The target is the OsmC-like protein.

Target sequence: MGINNIMVYSKVVLSNKNYFATAKMKAHSVFIDIPKSEGGGDTGPTPVAYLLTAIGGCVAMTLRMYAERKNWEVGKITVNVAQLEDEDGFYLSEEISFEKEITVKQKERLLFFAGKCPVARMVKGETRTTSKII

Starting binder sequence: NENDEDEDSWQRMRRILEALFEFYDKSMDLLEEGYEALENGASREVLREYLDDLEDAYDDFVDFDEEEGYGYAEQDEDVQKTRREIDEFEEAIQ

The two are predicted to dock like this:
Amino acid sequence: MGINNIMVYSKVVLSNKNYFATAKMKAHSVFIDIPKSEGGGDTGPTPVAYLLTAIGGCVAMTLRMYAERKNWEVGKITVNVAQLEDEDGFYLSEEISFEKEITVKQKERLLFFAGKCPVARMVKGETRTTSKII
Amino acid sequence: NENDEDEDSWQRMRRILEALFEFYDKSMDLLEEGYEALENGASREVLREYLDDLEDAYDDFVDFDEEEGYGYAEQDEDVQKTRREIDEFEEAIQ
């Protein structure tokens, strides 16, 4: 079977008549769909919603790792990620908040590292991809 | 549990993030302290020590980055900015 260089894996199966899909990631499964207004079943988040969730999770985990490194008490970390549109097209907005008060200098350092998580880098378009039909 | 692939992937993410934390925290602190020392008239030897420490931090990160294949040294705007700031510090202390 070829080389086992898989770091992270997801298998997505789309049903044969509509846009309902199931994704399996080792022991975990999620549903993917589109809204009823778009002809779907609304049985799960859209593909874009999962992308935004992956970004928010990676940012939150990155900031937790950095705060722990510095012994900073920040409490719960909340990351709101939205896809927005302006005259230049689509863009992503991240709003980050912490349960506990933090200083201006802490905010600056945390914001800098929010952009360094691996998932955020993948979204910036620096990731090679290959495709084939087998 | 059978999380070997997840554990390995998580460990790789931790390694790159820890390298970035180390590099940026060290370089930001050294540049700030080095410029303060320059403004306060520190000796050439003291200023050179700041530069040597900055170059070591940059070289350590670049070596890590090249071994792991992430491409930060060539593509990341902030890594490139830090390289320029180190060069500017070197010119300032001559």

Nothing was measured at the bench, so every structure and outcome here is a computed prediction.

The first step made E5K in a loop of the starting binder, our initial reference, where E5 only grazed target M7. The variant was predicted to bind about as tightly as the reference and was not kept. K5 found no lasting partner, so charge probably mattered little here.

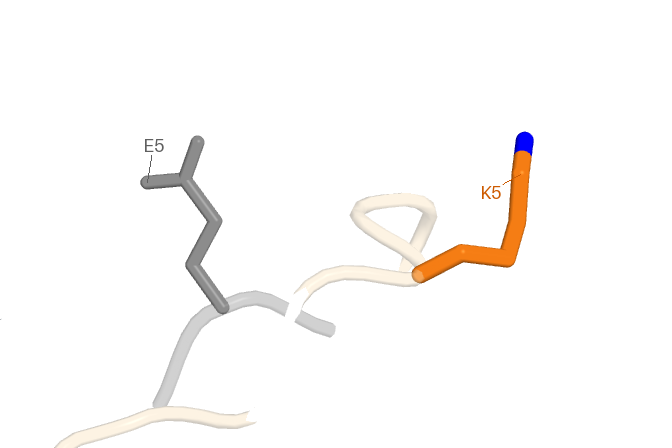
E5K, with the old side chain in gray and the new in orange; target residues, blue in other close-ups, are too distant to be drawn. Only one of the repeated predictions is pictured each time, with dashes for its possible hydrogen bonds; the description keeps to bonds found in a majority of the models.

Next came M13Y in helix 1, where the methionine rested on target P118. Following this edit, the binder was expected to bind about as strongly as before, and M13 stayed. Tyrosine met the same proline, suggesting room for a ring but no reward for one.

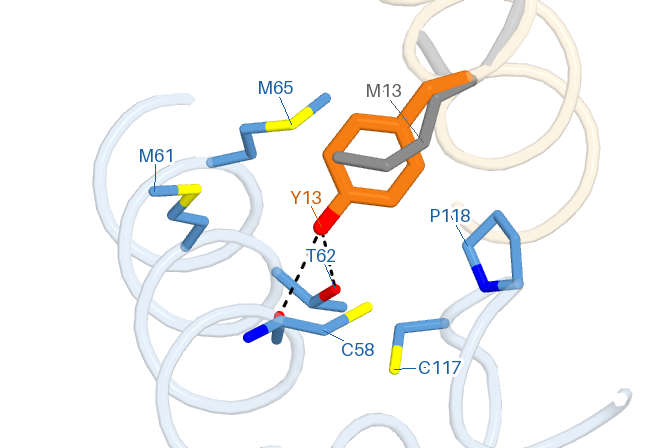
M13Y with target C58, M61, T62, M65, C117 and P118.

Consider R12M with F21E: binder R12 lay against target M7, and F21 sat among target T62, M65, Y66, R69 and F113. The pair greatly worsened predicted binding. M12 still met M7, while E21 formed a salt bridge with R69 but let go of T62 and M65. A carboxylate in that largely nonpolar site was the likelier cost, though neither edit was tested alone.

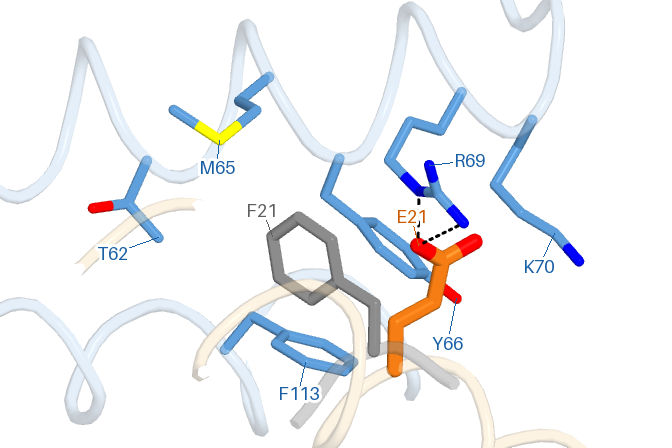
F21E with target T62, M65, Y66, R69, K70 and F113.

E18L replaced a helix 1 glutamate that formed a salt bridge with target R69. Modelled binding was essentially unaltered, and the reference stood. L18 only brushed target M65, and binder D76 lost its ion pair with target K116, so neither bridge seemed essential.

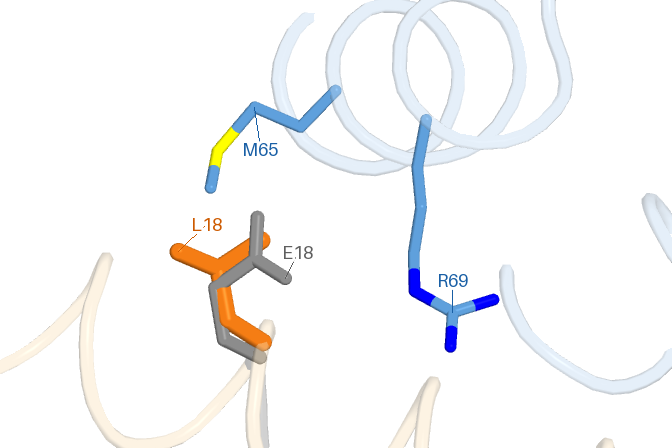
E18L with target M65 and R69.

The next step combined L17F and E18R, changing the leucine lodged against target T62, M65 and C117 and the glutamate paired with target R69. Set against the reference, the variant was computed to bind far more weakly. The binder shifted, with F17 moving to target P118 and R121, R18 holding nothing, and binder R14 and F21 leaving M65. An oversized ring or repulsion from R69 could have been responsible.

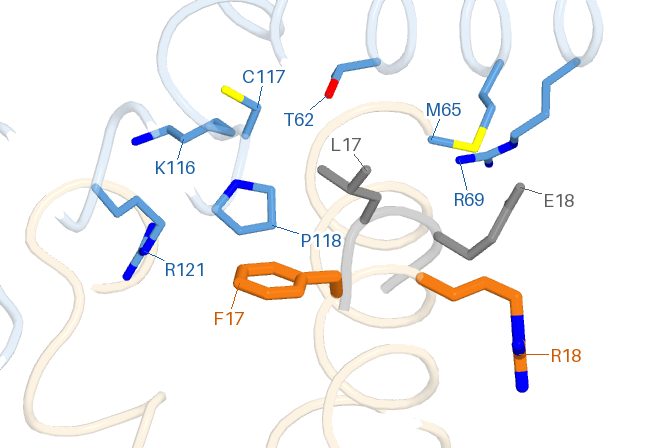
L17F and E18R with target T62, M65, R69, C117, P118 and R121.

R14Y and D25Y came together in helix 1. Binder R14 leaned on target M65, while D25 hydrogen-bonded to target Y66 and formed salt bridges with K70 and R109. The variant's predicted affinity sank far below that of the reference. Y14 kept M65, and Y25 touched target Y66, R109 and F113, with a hydrogen bond to R109. The lost salt bridges were a plausible cause, though this step could not separate the edits.

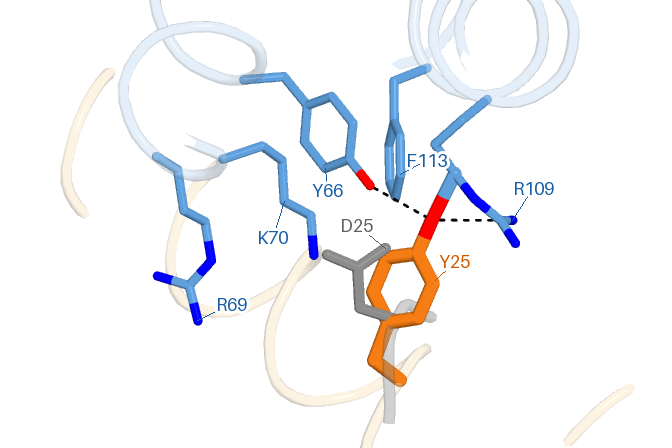
D25Y with target Y66, R69, K70, R109 and F113.

Y24W in helix 1 was paired with D78T in helix 3. Both old residues lay against target F112 and K116, with Y24 also reaching F113 and D78 pairing with the lysine's charge. This variant was predicted to bind less tightly than the reference. Both replacements kept the same neighbours, but T78 offered K116 a hydrogen bond in place of the salt bridge. Either the missing charge or the bulkier indole may have cost it.

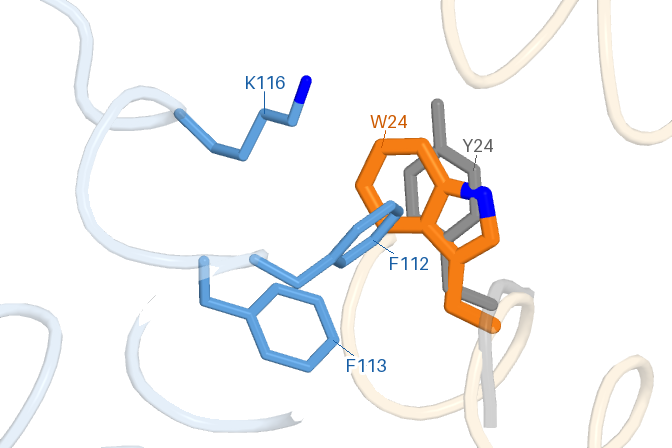
Y24W with target F112, F113 and K116.

Q75H changed a binder loop residue that just reached target R121. Following the edit, the binder was expected to hold about as strongly as before, and Q75 was retained. H75 made no persistent contact, consistent with a peripheral position.

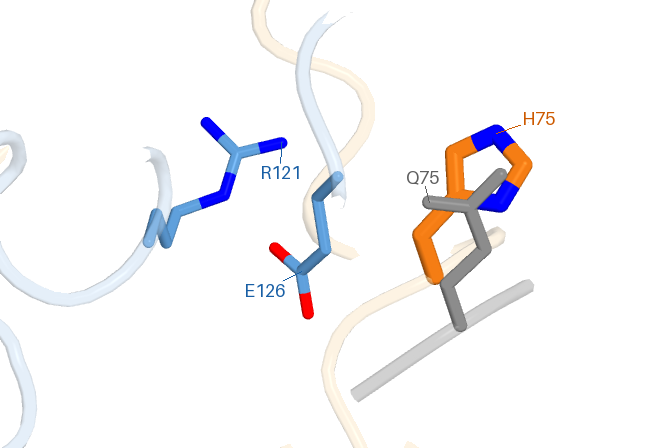
Q75H with target R121 and E126.

Now consider D25Y alone, removing the aspartate that engaged target Y66, K70 and R109. It sharply worsened computed binding. This time the tyrosine settled on nothing in the target. The edit was thus sufficient for a large loss without R14Y, probably because a neutral ring cannot replace a carboxylate between two basic side chains.

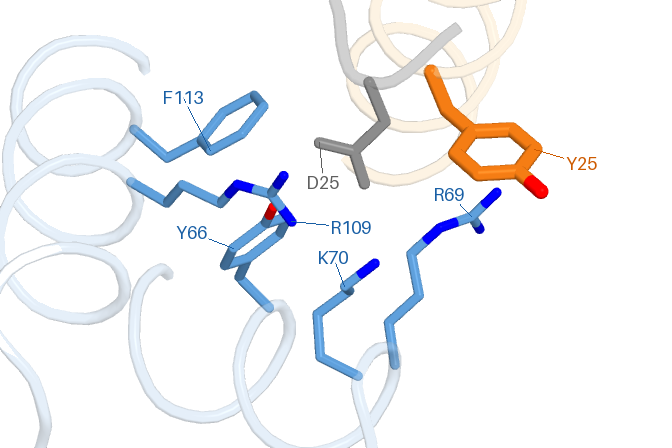
D25Y alone, with target Y66, R69, K70, R109 and F113.

L17T and Q75R altered the leucine on target T62, M65 and C117 and the glutamine at the edge of target R121. Predicted binding was reduced. T17 retained only M65, and R75 skimmed target G125. I suspect the shorter, more polar threonine underfilled the leucine's site, although R75 may have contributed.

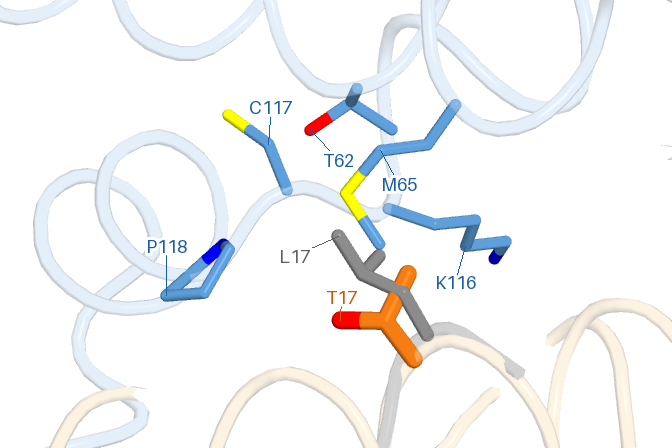
L17T with target T62, M65, K116, C117 and P118.

L17N and F21M changed two binder residues a helical turn apart, both seated on target T62 and M65. Compared with the reference, the variant was modelled as a far weaker binder. N17 touched only target P118, while M21 kept the phenylalanine's partners except R69. New salt bridges from binder D29 and E32 to target K70 and R109, respectively, apparently could not offset poorer nonpolar packing and the lost bridge from binder D76 to target K116.

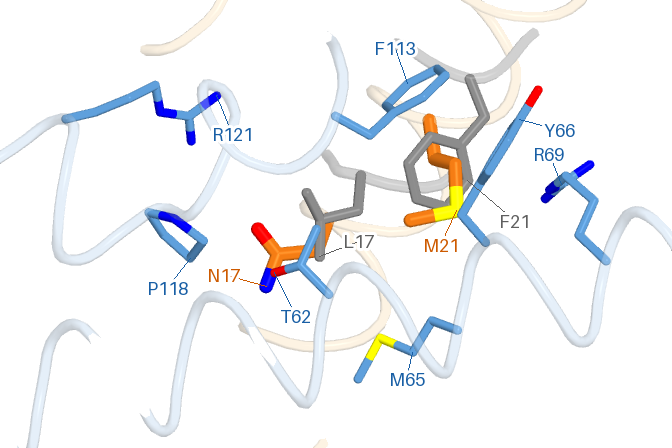
L17N and F21M with target T62, M65, Y66, R69, F113 and P118.

E18Y with D25Y replaced two binder acids, the first paired with target R69 and the second with K70 and R109. Expected affinity fell far below that of the reference. The binder could not be placed reliably, so there were no contacts to interpret, but D25Y alone had already produced a large loss.

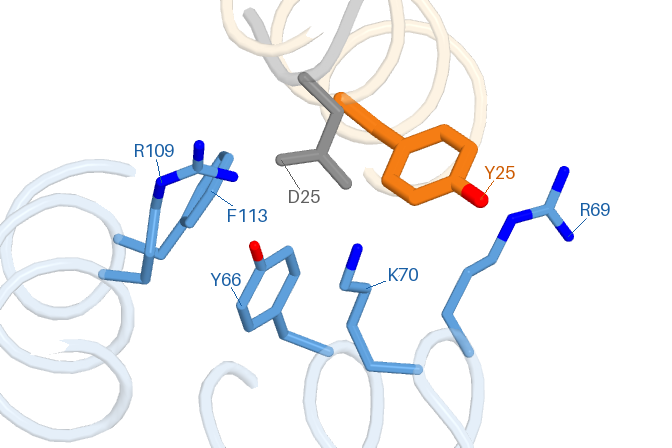
D25Y in the double variant, with target Y66, R69, K70, R109 and F113.

K26D in binder helix 1 and F64A in helix 2 changed residues with no lasting hold on the target. The variant was predicted to bind more tightly and became the reference, carrying both edits forward. D26 only grazed target R69, and A64 stayed out of contact. Elsewhere, binder E18, Y70 and D76 gained packing against target M65, P118 and K116, respectively, while binder E22 lost its bridge to R69. The edited residues' contacts do not explain the gain. Added negative charge near a basic surface or a resettling of the helices might, but neither edit was isolated.

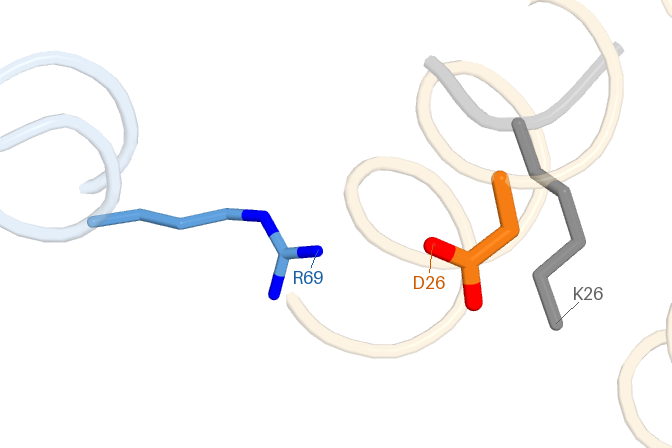
Binder K26D with target R69.

In the new reference, binder L17 lay on target T62, M65 and P118, and the next step made L17H. Following it, the binder was computed to bind much more weakly. H17 kept T62 and M65 but lost P118, binder W10 left target M61, and binder R14 and E18 left M65. The polar ring probably fitted badly enough to disturb its neighbours.

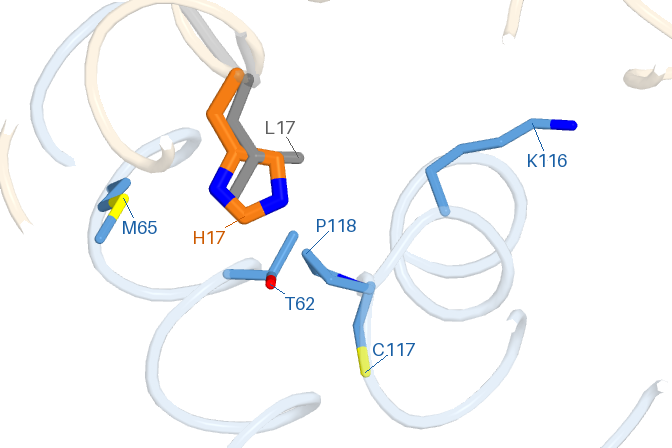
L17H with target T62, M65, K116, C117 and P118.

Consider D6E, in a binder loop where the aspartate touched the target's K26 and formed a salt bridge with it. The edit left predicted binding about the same and was not adopted. E6 still touched the lysine without the bridge, suggesting that this ion pair added little.

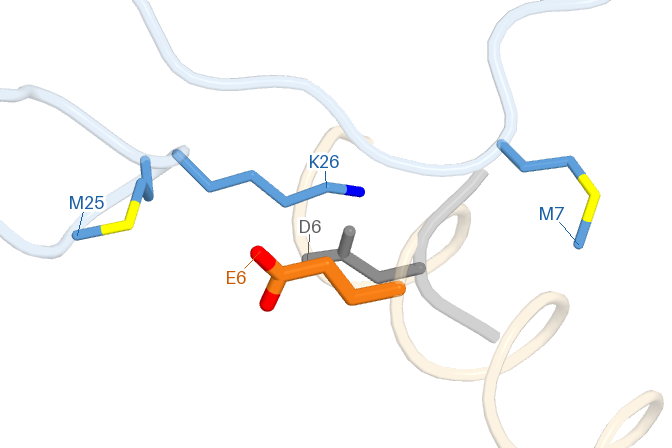
D6E with target M7, M25 and K26.

L17A trimmed the side chain resting on target T62, M65 and P118 to a methyl group. Modelled binding was reduced. A17 scarcely reached M65, and binder E18 lost its contact there too. Alanine probably left a gap, which seemed less costly than accommodating histidine.

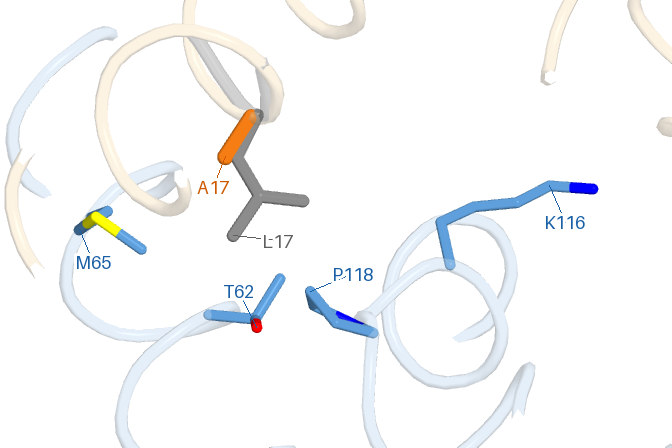
L17A with target T62, M65, K116 and P118.

M28W changed a helix 1 methionine that had touched target R109 and F112 at the start but had no stable partner in the current reference. Against that reference, the variant was predicted to bind more tightly, and it was kept. W28 spread across target R109, F112 and F113, while binder L20 gained contact with F113 and binder D25 packed against target K70. The broad indole likely suited this combination of aromatic rings and an arginine.

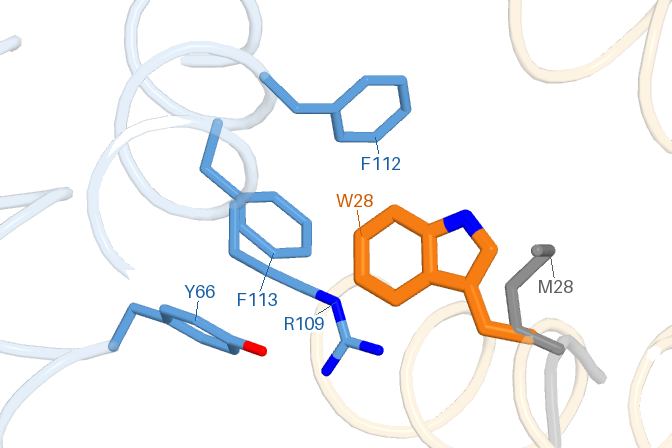
M28W with target Y66, R109, F112 and F113.

The best design overall carried K26D, F64A and M28W. Its interface was modelled with confidence, and its predicted binding was far better than that of the starting binder.

Final binder sequence: NENDEDEDSWQRMRRILEALFEFYDDSWDLLEEGYEALENGASREVLREYLDDLEDAYDDFVDADEEEGYGYAEQDEDVQKTRREIDEFEEAIQ

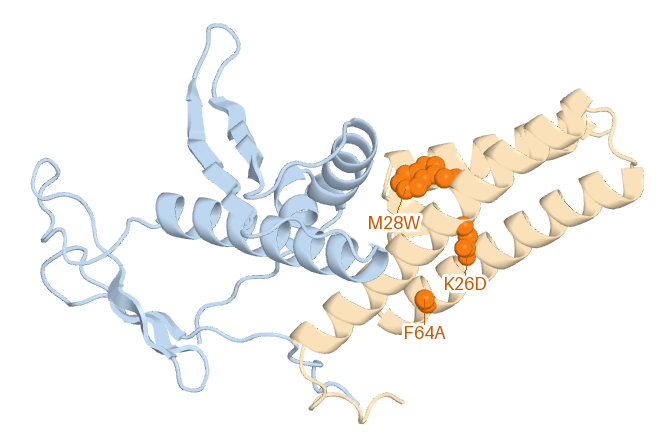
The final complex, with the target pale blue, the binder pale orange, and the K26D, F64A and M28W side chains as orange spheres.

For this target, the predictions favored a binder that presents one face of helix 1, with positions 17, 21, 25 and 28 carrying the interface. Position 17 did best with leucine, a medium-sized aliphatic side chain, against target T62, M65 and P118. Position 21 appeared to want a nonpolar ring between target M65, Y66 and F113. Position 25 favored aspartate facing target Y66, R69, K70 and R109, and position 28 a large aromatic over R109, F112 and F113. Binder Y24 and an acid at 78 were best kept together near target F112 and K116, and D26 with A64 helped as a pair. The predictions argued against tyrosine at 25 and against small or polar residues at 17. From paired edits only, they also cautioned against phenylalanine at 17 and glutamate or methionine at 21. The single edits at binder positions 5, 6, 13, 18 and 75 made little predicted difference.